The target was an N-acetyltransferase domain-containing protein from Lachnospiraceae, and the sequence used may represent a single domain of it.

Target sequence: MSVNLRKMTSKEYDVFYEYSINNHASELMKEMDISFEDALSQTEAEVQEMLPDGMNTKDNSLMVIEDIPGSRNVGSIWYLYEVTDGVQQIFLCDFVIDESERKKGYATEALSVMERNAIEYGCKVSVLFVAKENEPAQKLYAKCGYIFHREQDDGMYLKKKL

The starting design was a three-helix minibinder of 92 residues.

Starting sequence: SEKEMSKVVGEVYKKQLKVLRKQLPLLEFFPKLLKQFRKNMKEARKILEEAFKEYGGDKEKIKEVAKELNKELRKWIKEKAKEVLEEERKLQ

Predicted structure:
Amino acid sequence: MSVNLRKMTSKEYDVFYEYSINNHASELMKEMDISFEDALSQTEAEVQEMLPDGMNTKDNSLMVIEDIPGSRNVGSIWYLYEVTDGVQQIFLCDFVIDESERKKGYATEALSVMERNAIEYGCKVSVLFVAKENEPAQKLYAKCGYIFHREQDDGMYLKKKL
Amino acid sequence: SEKEMSKVVGEVYKKQLKVLRKQLPLLEFFPKLLKQFRKNMKEARKILEEAFKEYGGDKEKIKEVAKELNKELRKWIKEKAKEVLEEERKLQ
């Protein structure tokens, strides 16, 4: 079983964007005790600061995870390249396998492809943040060789030497 | 009015979000700093709500409160961004 990481089309990005802003706006509405309309406006401002050029934002990879050979979309992955304290790294921002496609090895394969791309780019480490309550993701990352980096409020940063 | 207050809160939010992004361009720290920024914005909203109750629609007094909030938020953002970057450097 193999996967490919392909850049989102504009239509795929629009779907990703709408899903992301609605989910974050729902959380922000409760966190800030504001209307959904205001939360949506503030969430859109947040995304504009993170992705000023959308899917074409420099150093950001917004990708569809495709099953091979069928070229079937099984999820999405967003990662970015940063230099932190002199070290070139890749940071995993978002990673989703469609619910109906889970437990088939796609997540492990997608991370493997991302890591190969990171090595080719010159990265020395892969870093991510995972919530404490997200035990399935924690188990996956441990299986993939990620180890504890530091604790933060409601989660932890994990890293993997590439 | 509620609509006027929400507009002022939104303007403060967007202005200080730009300050936040400028002071901490490394997105790996975004979850914690954004969460703390949102907590501070919730407090700023409460201060503006009280100002609207006390001064009513006096636009100049509301503007003064918003200006002071922007000043305090900017100070917090600069101090917090420096703290986060120094903490990461120690872990390297």

The site on the target had a helical side, where L28, M32 and M50 lay among the acidic E31, D38, E46 and E49. Beside it ran strands bearing L80, E82, T84, Q89, F91, R150, Q152 and Y157. Binding was never measured, and every structure and outcome described here came from prediction.

## Variant 1: position 13

Introduced into the starting design, Y to S at position 13 produced a predicted loss in binding. From the binder's first helix, Y13 had rested against target M32 and Q42 and hydrogen-bonded to E46. Serine made only a hydrogen bond to Q42, and neighbouring binder K14 lost its hold on target S41 and A45. The small side chain probably could not fill the ring's space. The starting design remained the working design.

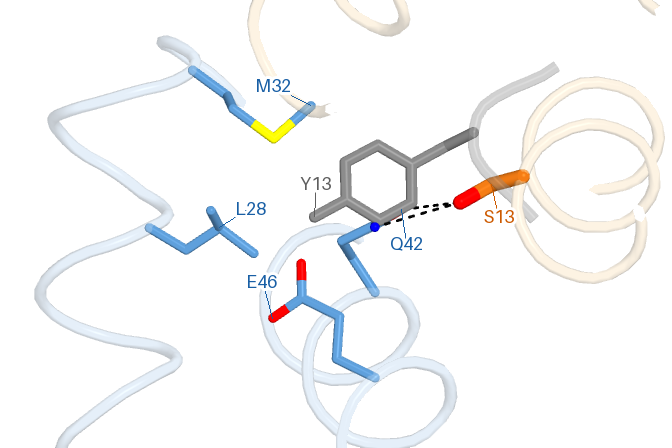
Y to S at position 13 near target M32, Q42 and E46, with the old side chain gray, the new one orange and target residues blue. Throughout, dashed lines are the polar contacts of just the one model drawn; the text counts only contacts that most of the models share.

## Variant 2: positions 32 and 34

Combining K to S at position 32 with L to R at position 34 gave a large loss in predicted affinity. In the binder's second helix, K32 had lain against target Q152, and L34 against target E46. The variant could not be placed reliably on the target, so no new contacts could be read and neither replacement could be singled out.

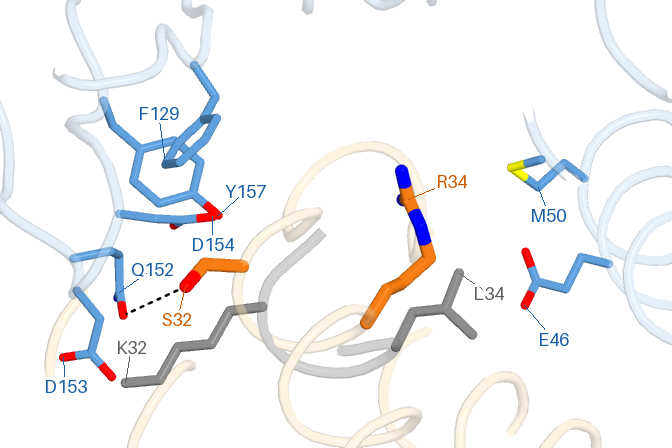
K to S at position 32 and L to R at position 34, with target E46, M50, Q152 and Y157.

## Variant 3: position 28

The variant with E to L at position 28 was predicted to lose much of its affinity. Binder E28, early in the second helix, had hydrogen-bonded to target T84 and Q89, touched F91, and bonded through its backbone to E82 and Y157. Leucine removed a like charge near target E82, yet no dependable complex emerged. The polar contacts of glutamate apparently outweighed any repulsion.

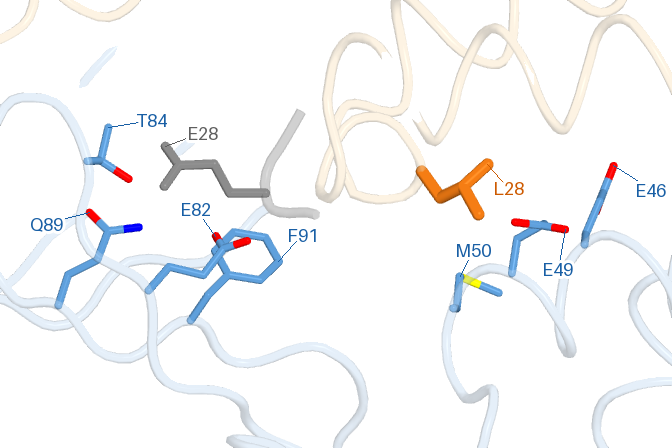
E to L at position 28, overlaid on the earlier pose, with target E82, T84, Q89 and F91.

## Variant 4: positions 13 and 21

Introduced together, Y to Q at position 13 and R to K at position 21 produced a large predicted loss in binding. Binder R21, in the first helix, had lain along target E49 and hydrogen-bonded to its backbone. Lysine kept the charge but lacked the guanidinium group, while glutamine lacked the ring of Y13. The variant's placement was uncertain, and either replacement could have been responsible.

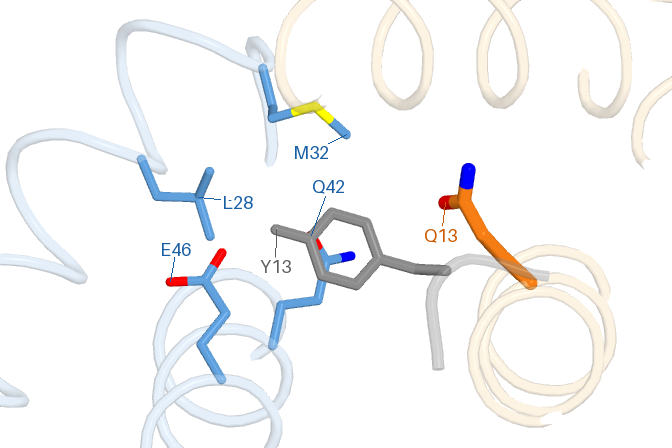
Y to Q at position 13, overlaid on the earlier pose, with target L28, M32, Q42 and E46.

## Variant 5: positions 28 and 30

For E to A at position 28 with F to Q at position 30, the prediction was a steep fall in affinity. Alanine could not supply the side-chain hydrogen bonds of binder E28, and glutamine was a polar substitute for F30, which had sat against the nonpolar target M50. Both changes may have mattered, but no trustworthy pose was available to inspect.

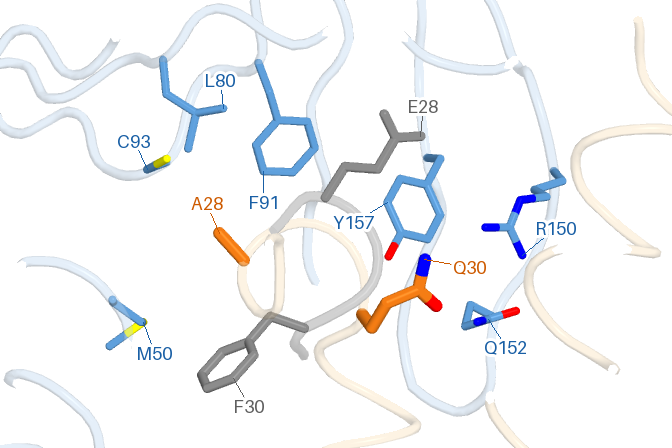
E to A at position 28 and F to Q at position 30, overlaid on the earlier pose, with target M50, L80 and F91.

## Variant 6: positions 17 and 28

The binder carrying L to K at position 17 and E to I at position 28 lost predicted affinity heavily. Its L17 had extended from the first helix across target A45, E46 and E49. The replacements put a charge into that contact and a nonpolar branch into the polar surroundings of position 28. Without a credible complex, their effects could not be separated.

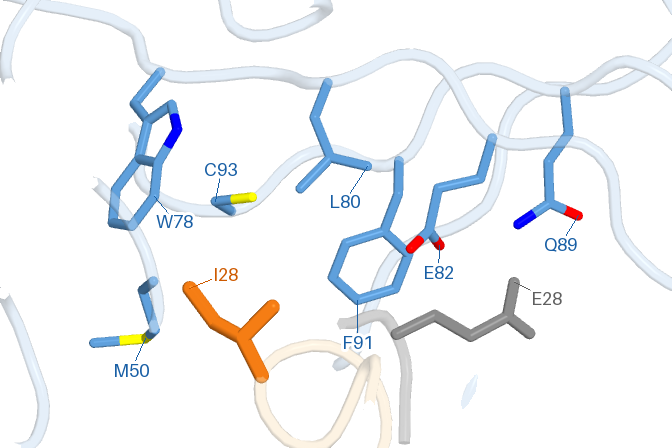
E to I at position 28, overlaid on the earlier pose, with target L80, E82, Q89 and F91.

## Variant 7: positions 28 and 38

Introducing E to N at position 28 and R to N at position 38 caused a large predicted loss in binding. Binder R38, in the second helix, had formed salt bridges with target E31 and E46 and touched target L28. Asparagine was shorter than either original residue and uncharged, so it plausibly served neither role, although the variant gave no reliable pose in which to check.

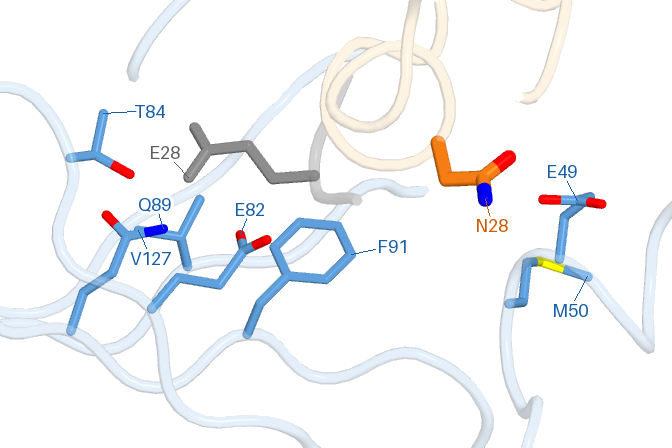
E to N at position 28, overlaid on the earlier pose, with target E82, T84, Q89 and F91.

## Variant 8: position 26

With L to T at position 26, predicted affinity rose. In the loop between the binder's first and second helices, threonine lay against target E82 and T84, as leucine had. Elsewhere, binder Y13 left target M32, and binder K14 and E28 lost hydrogen bonds to target S41 and T84, respectively. A smaller, polar residue may have suited this polar strand, but the contacts did not explain the gain. This variant became the working design.

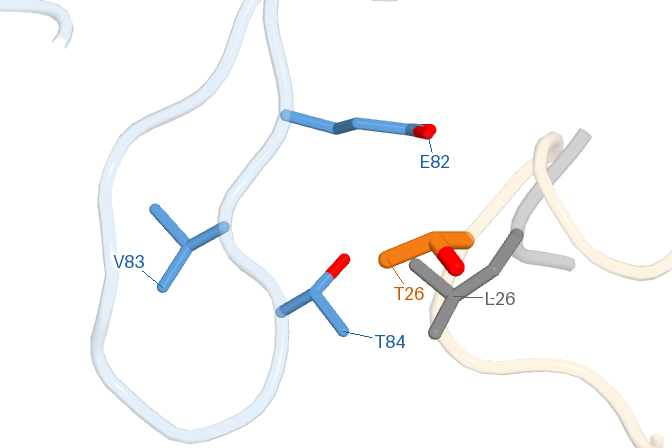
L to T at position 26, with target E82, V83 and T84.

## Variant 9: position 17

The variant with L to K at position 17 was predicted to bind far more weakly than the working design. Lysine might seem a natural partner for target E46 and E49, but no convincing complex formed in the model. Leucine had probably provided a nonpolar fit against target A45 and the glutamates' carbon chains that a flexible, charged residue could not match.

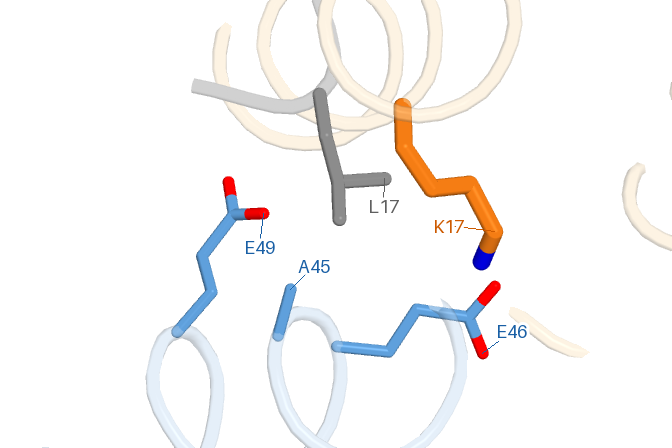
L to K at position 17, with target A45, E46 and E49.

## Variant 10: positions 26 and 29

Introduced into the working design, T to H at position 26 and F to T at position 29 reduced predicted binding. Histidine kept contact with target T84 and traded E82 for a hydrogen bond to the V83 backbone. Binder F29 had also touched target T84, whereas threonine only grazed Y157. Binder E28 lost a salt bridge to target R150 as well, so the new hydrogen bond apparently failed to offset the surrounding losses.

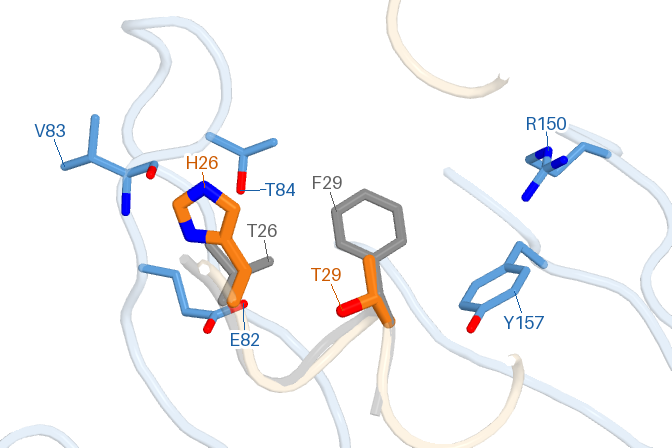
T to H at position 26 and F to T at position 29, with target E82, V83, T84 and Y157.

## Variant 11: positions 27 and 32

Pairing L to A at position 27 with K to Y at position 32 gave a gain in predicted affinity. Binder L27 had contacted target M50 and L80. Alanine touched F91 instead, kept the backbone hydrogen bond to E82 and added another to Y157. Tyrosine spread across target Q152, D153 and Y157, where lysine had met only Q152. The small residue may have let the backbone settle while the ring covered more surface, but neither was tested alone. Both entered the working design.

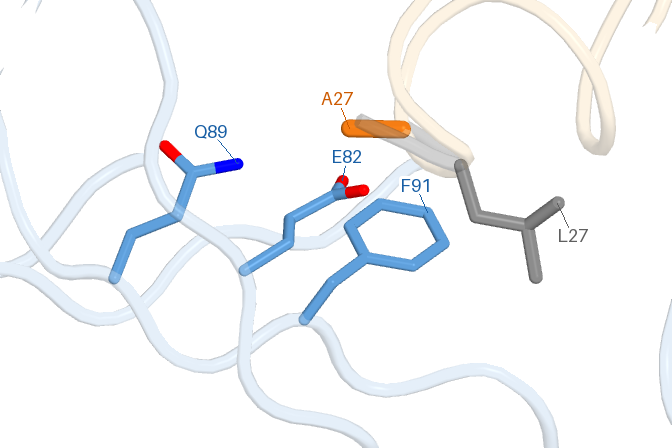
L to A at position 27, with the old binder overlaid on the new pose, near target E82, Q89 and F91.

## Variant 12: positions 13 and 91

The variant with Y to N at position 13 and L to Q at position 91 lost predicted affinity. Asparagine touched target Q42 but gave up tyrosine's contacts with M32 and E46. In the binder's third helix, L91 had leaned on target H149 and R150, and glutamine retained only R150. The binder shifted, and its K14 and L17 lost contacts, suggesting a less securely seated first helix.

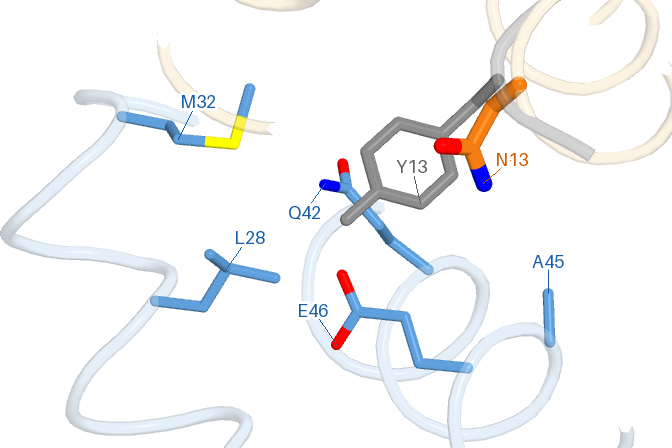
Y to N at position 13, with target M32, Q42, A45 and E46.

## Variant 13: positions 38 and 42

Together, R to Y at position 38 and K to R at position 42 produced a predicted loss in binding. Tyrosine lay against target L28, E31 and E46 and hydrogen-bonded to E46, but could not keep arginine's salt bridges. Further along the second helix, R42 preserved lysine's contact with target M32 and added a hydrogen bond to the target E31 backbone. The missing charge at position 38 was the likelier cause, though it was not isolated.

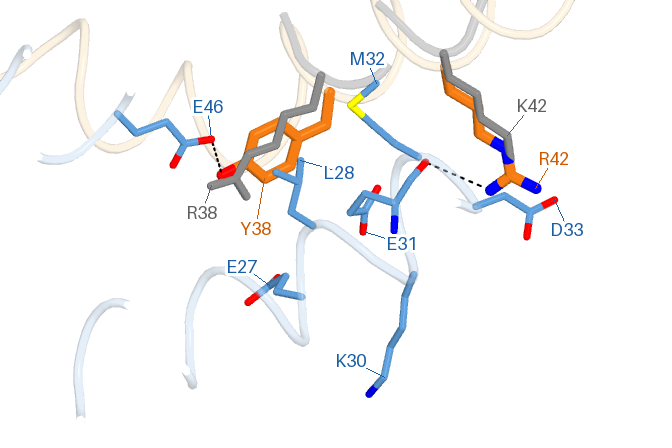
R to Y at position 38 and K to R at position 42, with target L28, E31, M32 and E46.

## Variant 14: position 91

For L to N at position 91, predicted affinity fell. Leucine had fitted against target H149 and R150, which asparagine merely brushed. Binder Y32 also lost contact with target Y157. A nonpolar side chain seemed to suit this position better than an amide, consistent with the earlier variant containing glutamine here.

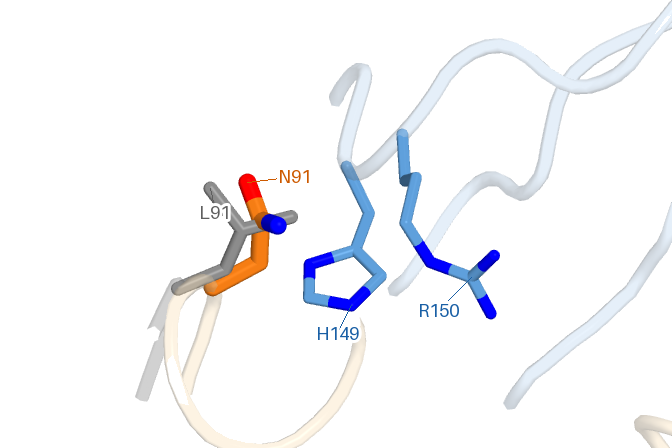
L to N at position 91, with target H149 and R150.

## Variant 15: positions 29 and 31

The variant with F to L at position 29 and P to D at position 31 gained predicted affinity. Binder F29 had by now come to rest on target M50, whereas leucine only skimmed R150. Binder P31 had touched target F91, F129 and Y157, and aspartate kept F91 while hydrogen-bonding to Y157. Binder A27 picked up the contact with target M50. The new hydrogen bond may have helped, but the gain belonged to the pair, and both joined the working design.

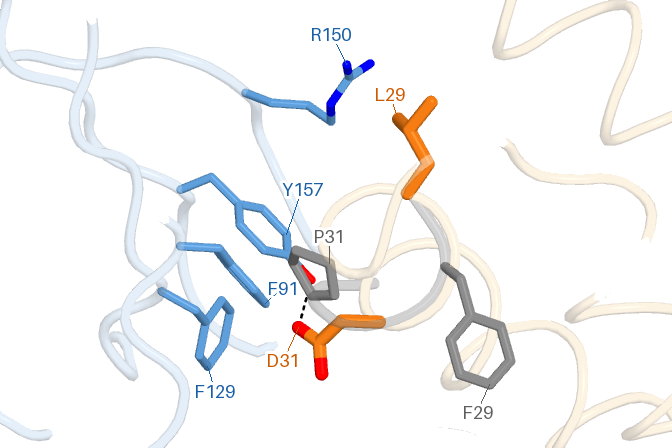
F to L at position 29 and P to D at position 31, with the old binder overlaid on the new pose, near target F91, F129, R150 and Y157.

## Variant 16: position 13

Introduced into the working design, Y to F at position 13 left predicted binding about the same. Tyrosine had touched target Q42 and hydrogen-bonded to E46, while phenylalanine lay against Q42, A45 and E46. Set beside the serine, glutamine and asparagine variants, this suggested that the ring mattered more than its hydroxyl. Tyrosine was retained.

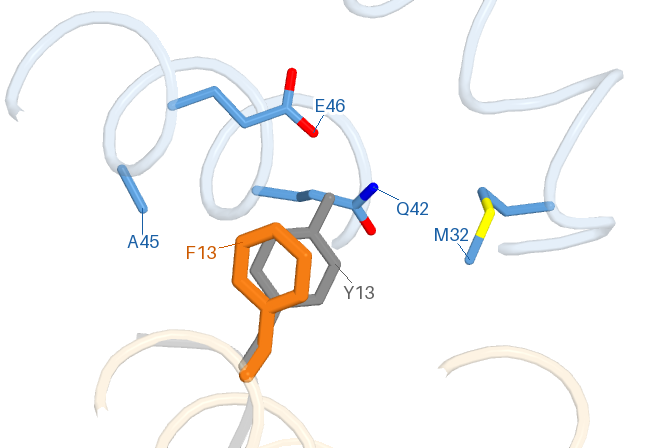
Y to F at position 13, with target Q42, A45 and E46.

## The resulting design

Variant 15 was the best overall, with a confidently modelled interface and predicted binding far better than at the start. It carried the replacements that gave binder T26, A27, L29, D31 and Y32.

Final sequence: SEKEMSKVVGEVYKKQLKVLRKQLPTAELFDYLLKQFRKNMKEARKILEEAFKEYGGDKEKIKEVAKELNKELRKWIKEKAKEVLEEERKLQ

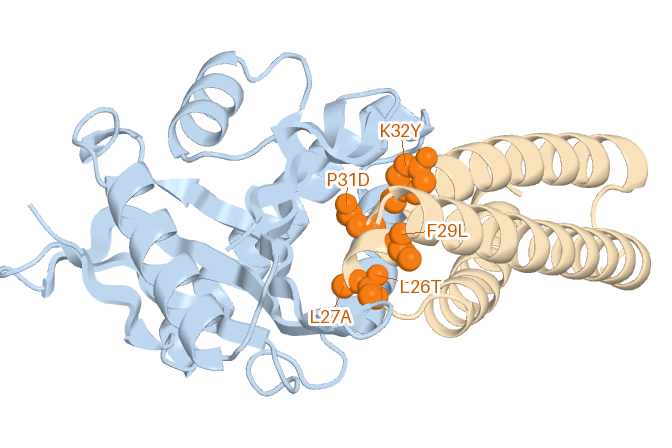
The whole final complex, with the target pale blue, the binder pale orange and side chains that differ from the start as orange spheres.

Against the target's helices, the predictions favored an aromatic ring at binder position 13 and leucine at 17, covering the stretch from target Q42 to E49. With less direct evidence, they favored arginine at binder position 38, between target E31 and E46.

Against the strands, they favored glutamate at binder position 28, hydrogen-bonded to target Q89, and the small, polar threonine at 26 beside target E82 and T84. Alanine at binder position 27 with tyrosine at 32, and leucine at 29 with aspartate at 31, were supported as pairs, with both Y32 and D31 meeting target Y157. Leucine at binder position 91 suited target H149.

The predictions argued against replacing binder E28, placing lysine at 17, or putting polar, nonaromatic side chains at 13 or amides at 91. On this target, nearby acidic residues were a poor guide to side-chain choice unless shape and packing were considered too.